Mutating a nanobody against the chemotaxis protein CheW

The target is purine-binding chemotaxis protein CheW from Alphaproteobacteria: MQTTTATTLGQDYLTIALDEDIFALPVATVREVLDPPPMTRVPFAPAHVPGLVNVRGNVMPLLDLRTRFGMAAAEDRETTRLIVTHVDRPGDPFLVGLRADAVYEVIDIAQGALRPAPPGSTRWPAALMQGVIQRGDRYVIVLDLAEIVAADAARPQ

The starting nanobody, numbered sequentially along its chain, is: QVQLQESGGGLVQPGGSLRLSCAASGFTDDVNRARWYRQAPGEEREFVAFIFLPAGLTNYADSVKGRFTISRDNGKNTLYLQMNSLKPEDTAVYFCVAFAGVNDYSWGQGTQVTVSS

Folding the sequences together gives this model.
Amino acid sequence: MQTTTATTLGQDYLTIALDEDIFALPVATVREVLDPPPMTRVPFAPAHVPGLVNVRGNVMPLLDLRTRFGMAAAEDRETTRLIVTHVDRPGDPFLVGLRADAVYEVIDIAQGALRPAPPGSTRWPAALMQGVIQRGDRYVIVLDLAEIVAADAARPQ
Amino acid sequence: QVQLQESGGGLVQPGGSLRLSCAASGFTDDVNRARWYRQAPGEEREFVAFIFLPAGLTNYADSVKGRFTISRDNGKNTLYLQMNSLKPEDTAVYFCVAFAGVNDYSWGQGTQVTVSS
Repeated sequence: MQTTTATTLGQDYLTIALDEDIFALPVATVREVLDPPPMTRVPFAPAHVPGLVNVRGNVMPLLDLRTRFGMAAAEDRETTRLIVTHVDRPGDPFLVGLRADAVYEVIDIAQGALRPAPPGSTRWPAALMQGVIQRGDRYVIVLDLAEIVAADAARPQ
Repeated sequence: QVQLQESGGGLVQPGGSLRLSCAASGFTDDVNRARWYRQAPGEEREFVAFIFLPAGLTNYADSVKGRFTISRDNGKNTLYLQMNSLKPEDTAVYFCVAFAGVNDYSWGQGTQVTVSS
């Protein structure tokens, strides 16, 4: 029973808010969506990985998506969510909690709809995105999770 | 591969209700979304309903919106499709599909729903 792969040509993405912009990540990577739990701060950590969270016994880094993209940090609100995301690494998969301003909906994106961001179409670093999807007069910015969590961003030994 | 087992179909009068169930032997907690599809004889398989389990977000086909509800029973690892105000055009075999990644699970044989007086 393997025709399912051939019939699922589009992919599902979870849309989220950071500041006034809409971002997205593949739903296949999402394990949980939670209200933000208490964070244990790590001294001298990069601004985008300020600490650790404990999710049902699993300790994982909290990655602040705002500061990863160079936005100002914001305090938690009623809409703030932690998105527990599985990063697939051979032999050593790990979890990271992505802090986002809100979680919106799941959208199904047709094959080929994801495009490289046109030059000047967004103020955010292209290296942290897989591309954009145009919905009406707005872009949805698709995260590159591998680049966002890349170890060189936290290169301390 | 994990097989899904749909159940709860049957013969029902127009305007009636049914609740379909979708259960998996060996269900894992990395399943994070599911869909219901339906297929009438000689027709292509048609999307009916979607749920994203981590956030409980749902979508429906326009033809069933307001009449059908997809949900989950946390304690039983079972997905449901509540079908209200059934119409003859809802007659079909209904299939459940669940995913952890792009293609981790397959659907089974389906359950027949027949809406007829």

All structures here are computed, and the effect of each mutation is a prediction rather than a measurement.

The first mutant is G101Y, in CDR3, where the glycine only grazes target A28. Predicted affinity is higher, and this mutant becomes the incumbent, the design that subsequent mutants are built on and compared with. The tyrosine lies against target A28 and R31 and hydrogen-bonds to R31, so the gain probably comes from covering surface that glycine cannot reach.

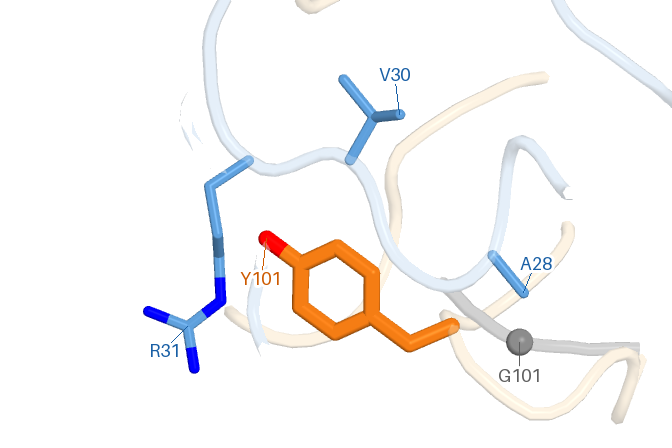
G101Y beside target A28, V30 and R31, with the old side chain in gray, the new one in orange and target residues in blue. In every panel, a dashed line is a polar contact in that particular model; the discussion ignores those that don't recur across predictions.

R35Q/F50Y changes a CDR1 arginine that forms a salt bridge with target D12 and a CDR2 phenylalanine that rests on target V106. The mutant ranks far lower than the incumbent. It cannot be placed reliably on CheW, so its contacts are unknown. Losing the positive charge opposite D12 is a plausible cause, though the added hydroxyl near a valine may also contribute.

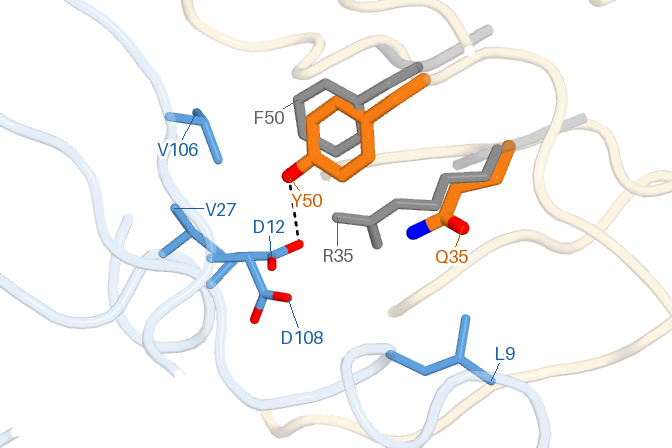
R35Q/F50Y with target L9, D12, V27, V106 and D108.

P54W replaces the CDR2 proline that sits against target V30, R31 and E32. The mutation is predicted to be very harmful, and no dependable binding arrangement emerges. Tryptophan may be too bulky here, and the loop may also need proline's constraint on its backbone.

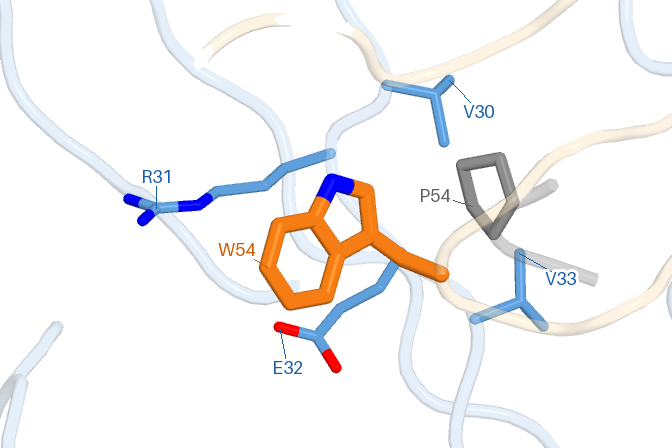
P54W with target V30, R31, E32 and V33.

P54F/L57Y changes the same proline along with the CDR2 leucine that touches target E105. Predicted affinity is much lower, and the placement is uncertain. The result fits a poor tolerance for aromatic rings at position 54, but the share due to L57Y cannot be separated.

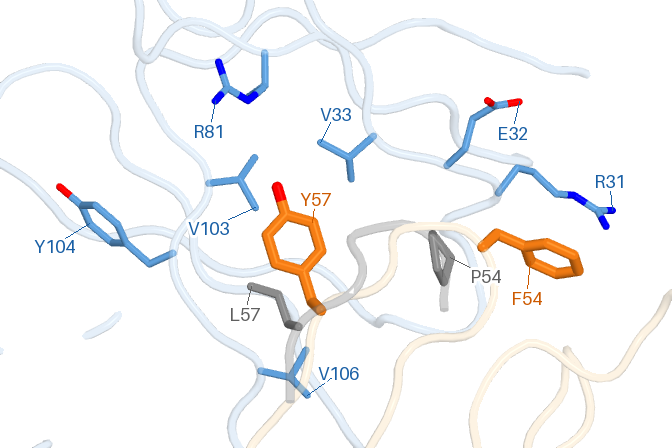
P54F/L57Y with target residues including R31, E32, V33, Y104 and V106.

F52V alters the CDR2 phenylalanine that contacts target L14, V27, V30 and V106. This mutant ranks far below the incumbent, with no trustworthy model of the complex. Valine is also hydrophobic, but it is probably too short to span the nonpolar patch that the ring covers.

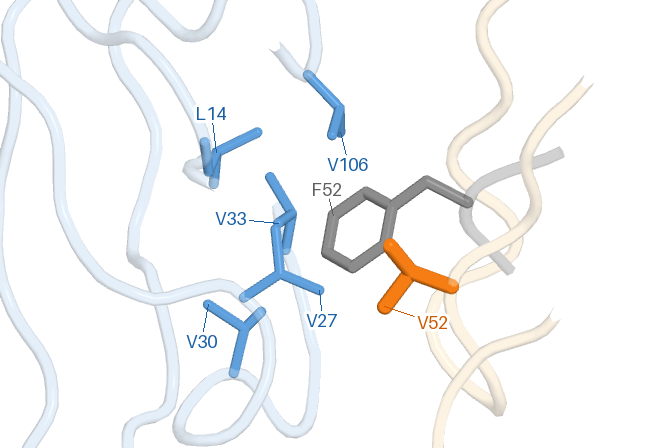
F52V with target L14, V27, V30, V33 and V106.

In CDR1, R33L replaces an arginine that lies against target D12 and V27 and forms a salt bridge with D12. Predicted affinity is lower. The leucine still touches D12, but the salt bridge and V27 contact are gone, and the nanobody shifts, gaining a backbone-to-backbone hydrogen bond between its R45 and target A6. That bond apparently does not make up for the arginine.

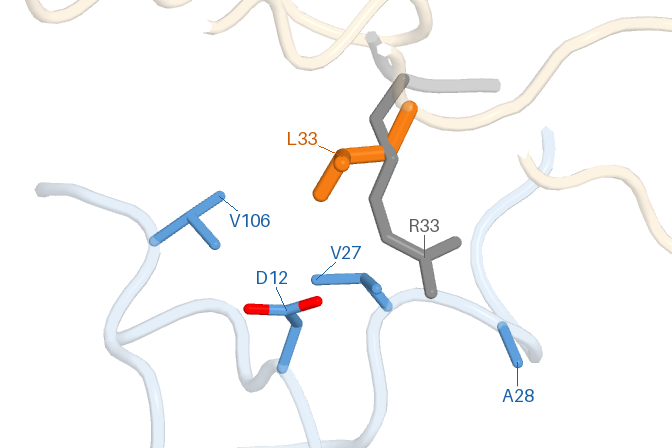
R33L with target D12, V27, A28 and V106.

N103L changes a CDR3 asparagine in marginal contact with target A28. It is predicted to be strongly harmful, leaving the nanobody's position on CheW unresolved. So faint a contact does not explain the loss; the asparagine may help shape the loop.

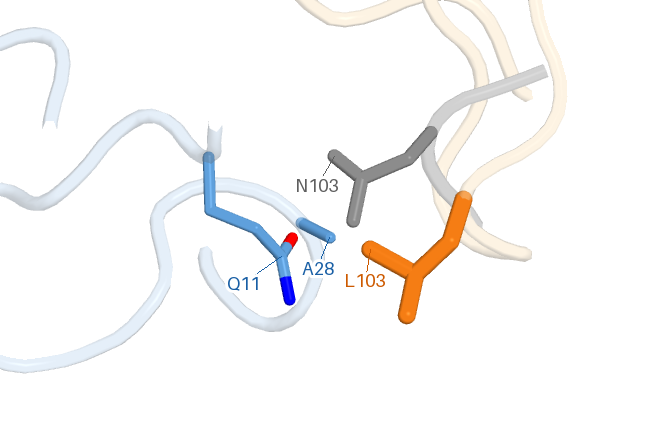
N103L with target Q11 and A28.

V31I/L53I alters residues in CDR1 and CDR2, neither of which touches the target consistently. The mutant ranks higher and becomes the incumbent, retaining G101Y. Neither isoleucine makes a stable contact with CheW, so the benefit may be indirect, perhaps through packing within the loops. Which mutation is responsible is unknown.

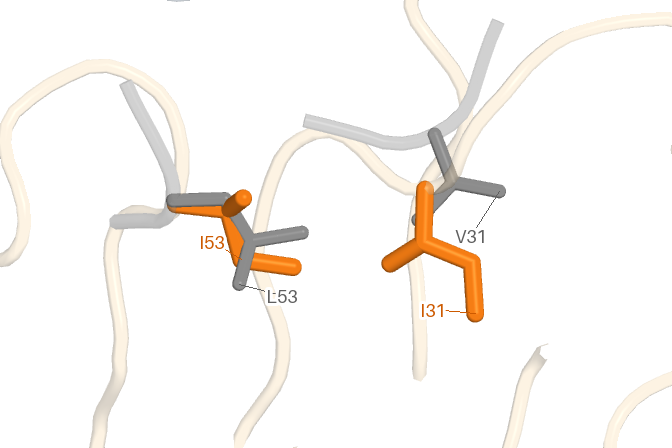
V31I/L53I, with no target residue close enough to draw.

A100S adds a hydroxyl to a CDR3 residue that has no persistent target contact. Predicted affinity is higher, and A100S joins the incumbent. The serine also stays off the target, and nanobody N32 loses its hydrogen bond to the backbone of target V27. The contacts do not account for the gain, although an effect on the neighbouring nanobody Y101 is conceivable.

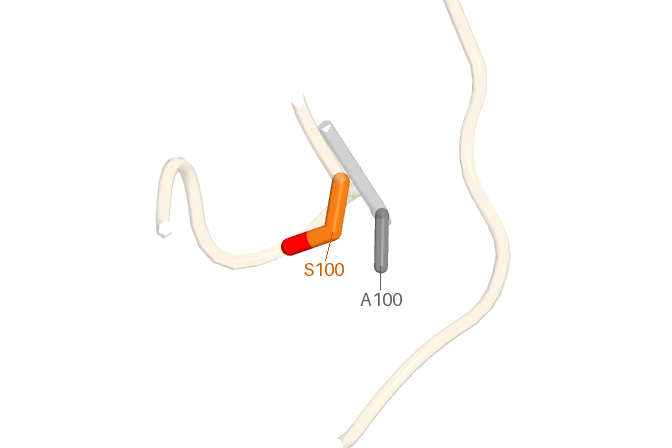
A100S, with no target residue near enough to be shown.

A55G/Y105N changes the CDR2 alanine that meets target V33 and the CDR3 tyrosine that leans on target L9. Together the mutations are predicted to be very harmful. G55 only skims target V33, N105 just reaches target A6, and nanobody P54 loses its contact with target V30. Reduced hydrophobic packing is the likely cause, and either mutation or both could be responsible.

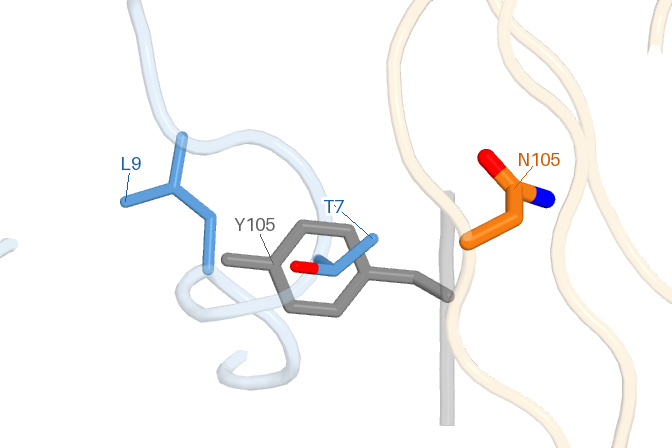
Y105N with target T7 and L9.

R33S puts serine in place of the arginine that pairs with target D12 and touches V27. The mutant ranks far lower. Serine keeps no regular contact with CheW, which suggests that a small polar group cannot supply the reach and charge of arginine.

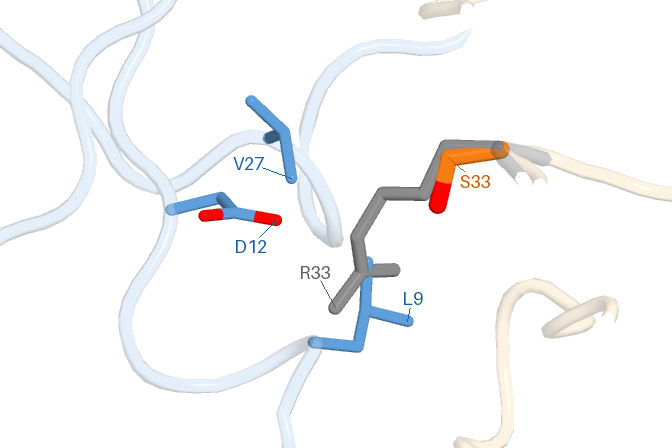
R33S with target L9, D12 and V27.

F50M exchanges the CDR2 ring on target V106 for a flexible hydrophobic chain. Predicted affinity is lower. Methionine still contacts V106, and nanobody N32 regains its hydrogen bond to the backbone of target V27. The contacts offer no clear explanation, but the rigid ring may fit better or help support nanobody F52.

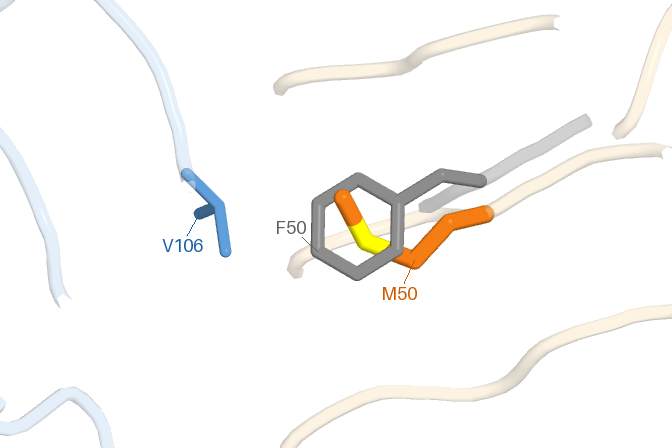
F50M with target V106.

R33F/L57V replaces the arginine at target D12 and V27 and shortens the leucine at target E105. The pair ranks far below the incumbent and yields no reliable placement. Phenylalanine cannot form the salt bridge, which would fit the earlier losses at position 33, while the effect of L57V alone is unknown.

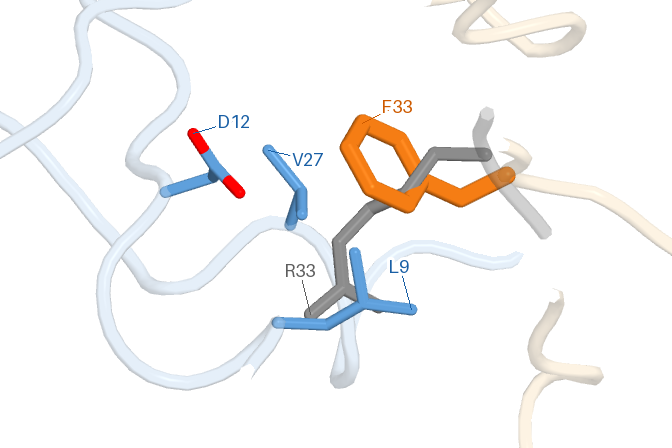
R33F with target L9, D12 and V27.

V97L lengthens a CDR3 residue that lightly brushes target L9. It is predicted to be harmless, ranking about level with the incumbent, and is not carried forward. The leucine now rests against L9, and nanobody N32 recovers its hydrogen bond to the backbone of target V27. These added contacts seem to bring little net benefit.

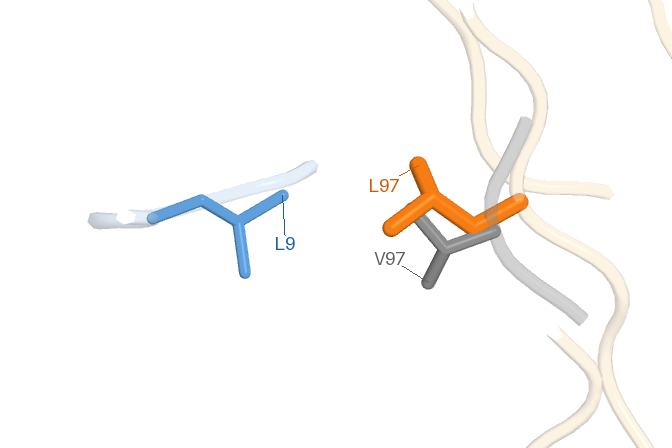
V97L with target L9.

R33Y places tyrosine where the arginine meets target D12 and V27. Predicted affinity is much lower, and the bound geometry is uncertain. A hydroxyl could in principle hydrogen-bond to aspartate, but on a neutral ring it appears to be a poor substitute for a charge pair.

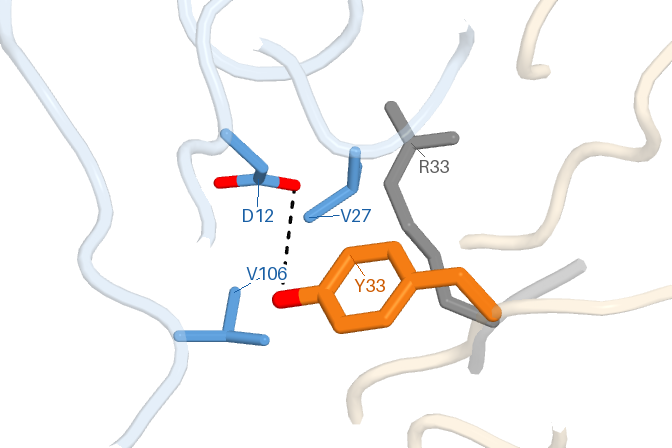
R33Y with target D12, V27 and V106.

R33G removes the same side chain from its place against target D12 and V27. The mutant ranks far lower, with no convincing fit to CheW. Glycine offers neither charge nor side-chain packing, and it may also loosen CDR1.

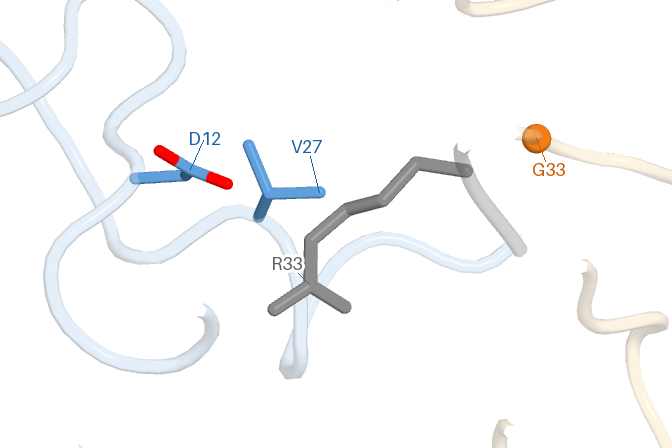
R33G with target D12 and V27.

N32Q/R35Y changes a CDR1 asparagine that now only grazes target V27 and A28, together with the other arginine paired with target D12. The combination is predicted to be strongly harmful, and its contacts cannot be assigned with confidence. As with R35Q/F50Y, the lost salt bridge is a likely cause, though neither mutant isolates position 35.

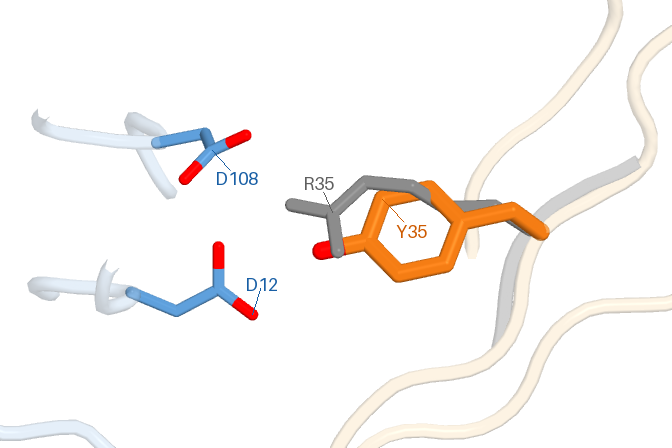
R35Y laid onto the earlier design's pose, with target D12 and D108.

R33A/Y101G replaces the arginine at target D12 and V27 and returns the tyrosine on target A28 and R31 to glycine. Predicted affinity is far lower, and the complex has no well-defined arrangement. Earlier single mutants favor arginine at 33 and tyrosine at 101, so both changes probably contribute.

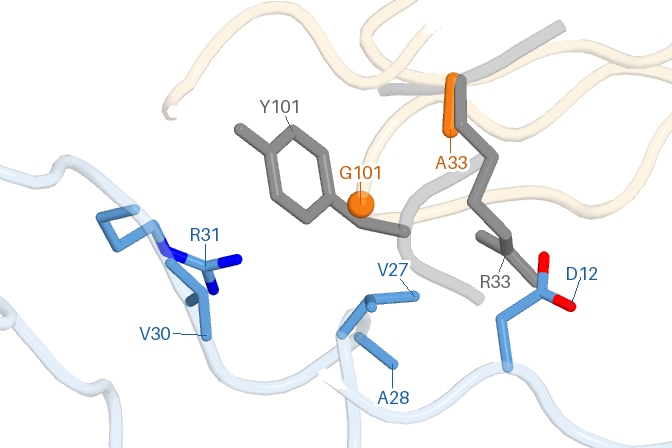
R33A/Y101G with target D12, V27, A28, V30 and R31.

The best design overall is the incumbent V31I/L53I/A100S/G101Y, which ranks far higher than the start and has a confidently predicted interface. Its sequence is: QVQLQESGGGLVQPGGSLRLSCAASGFTDDINRARWYRQAPGEEREFVAFIFIPAGLTNYADSVKGRFTISRDNGKNTLYLQMNSLKPEDTAVYFCVAFSYVNDYSWGQGTQVTVSS

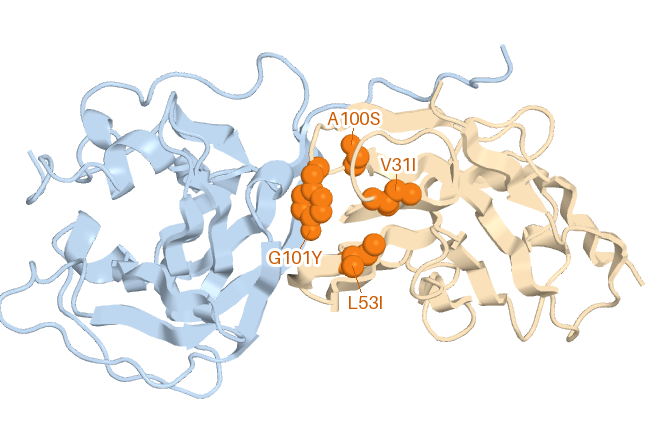
The final complex, with CheW in pale blue, the nanobody in pale orange and side chains that differ from the start as orange spheres.

Against this face of CheW, the predictions favor a binder that combines positive charge at target D12 with close hydrophobic packing beside it. Nanobody R33 and R35 supply the charge. The evidence is strongest for R33, where every replacement tried ranks lower, whether small, aliphatic or aromatic; R35 is changed only alongside other mutations. In CDR2, the predictions favor phenylalanine at 52 over target L14, V27, V30 and V106, and phenylalanine at 50 against V106. They also favor compact proline at 54, which in the final model touches target V30 and R31 and makes a backbone-to-backbone hydrogen bond with V33.

Around this core, tyrosine at nanobody position 101 is preferred to glycine for covering target A28 and R31. Nanobody A55 meets target V33, nanobody L57 meets target E105, and nanobody Y105 and W107 meet target L9, though none of these positions is tested alone. Residues with little or no target contact matter too: the predictions favor the nanobody's I31/I53 pair, serine at 100, and asparagine over leucine at 103. They argue against removing the charges facing target D12, shrinking the ring at 52, or putting a bulky aromatic at 54.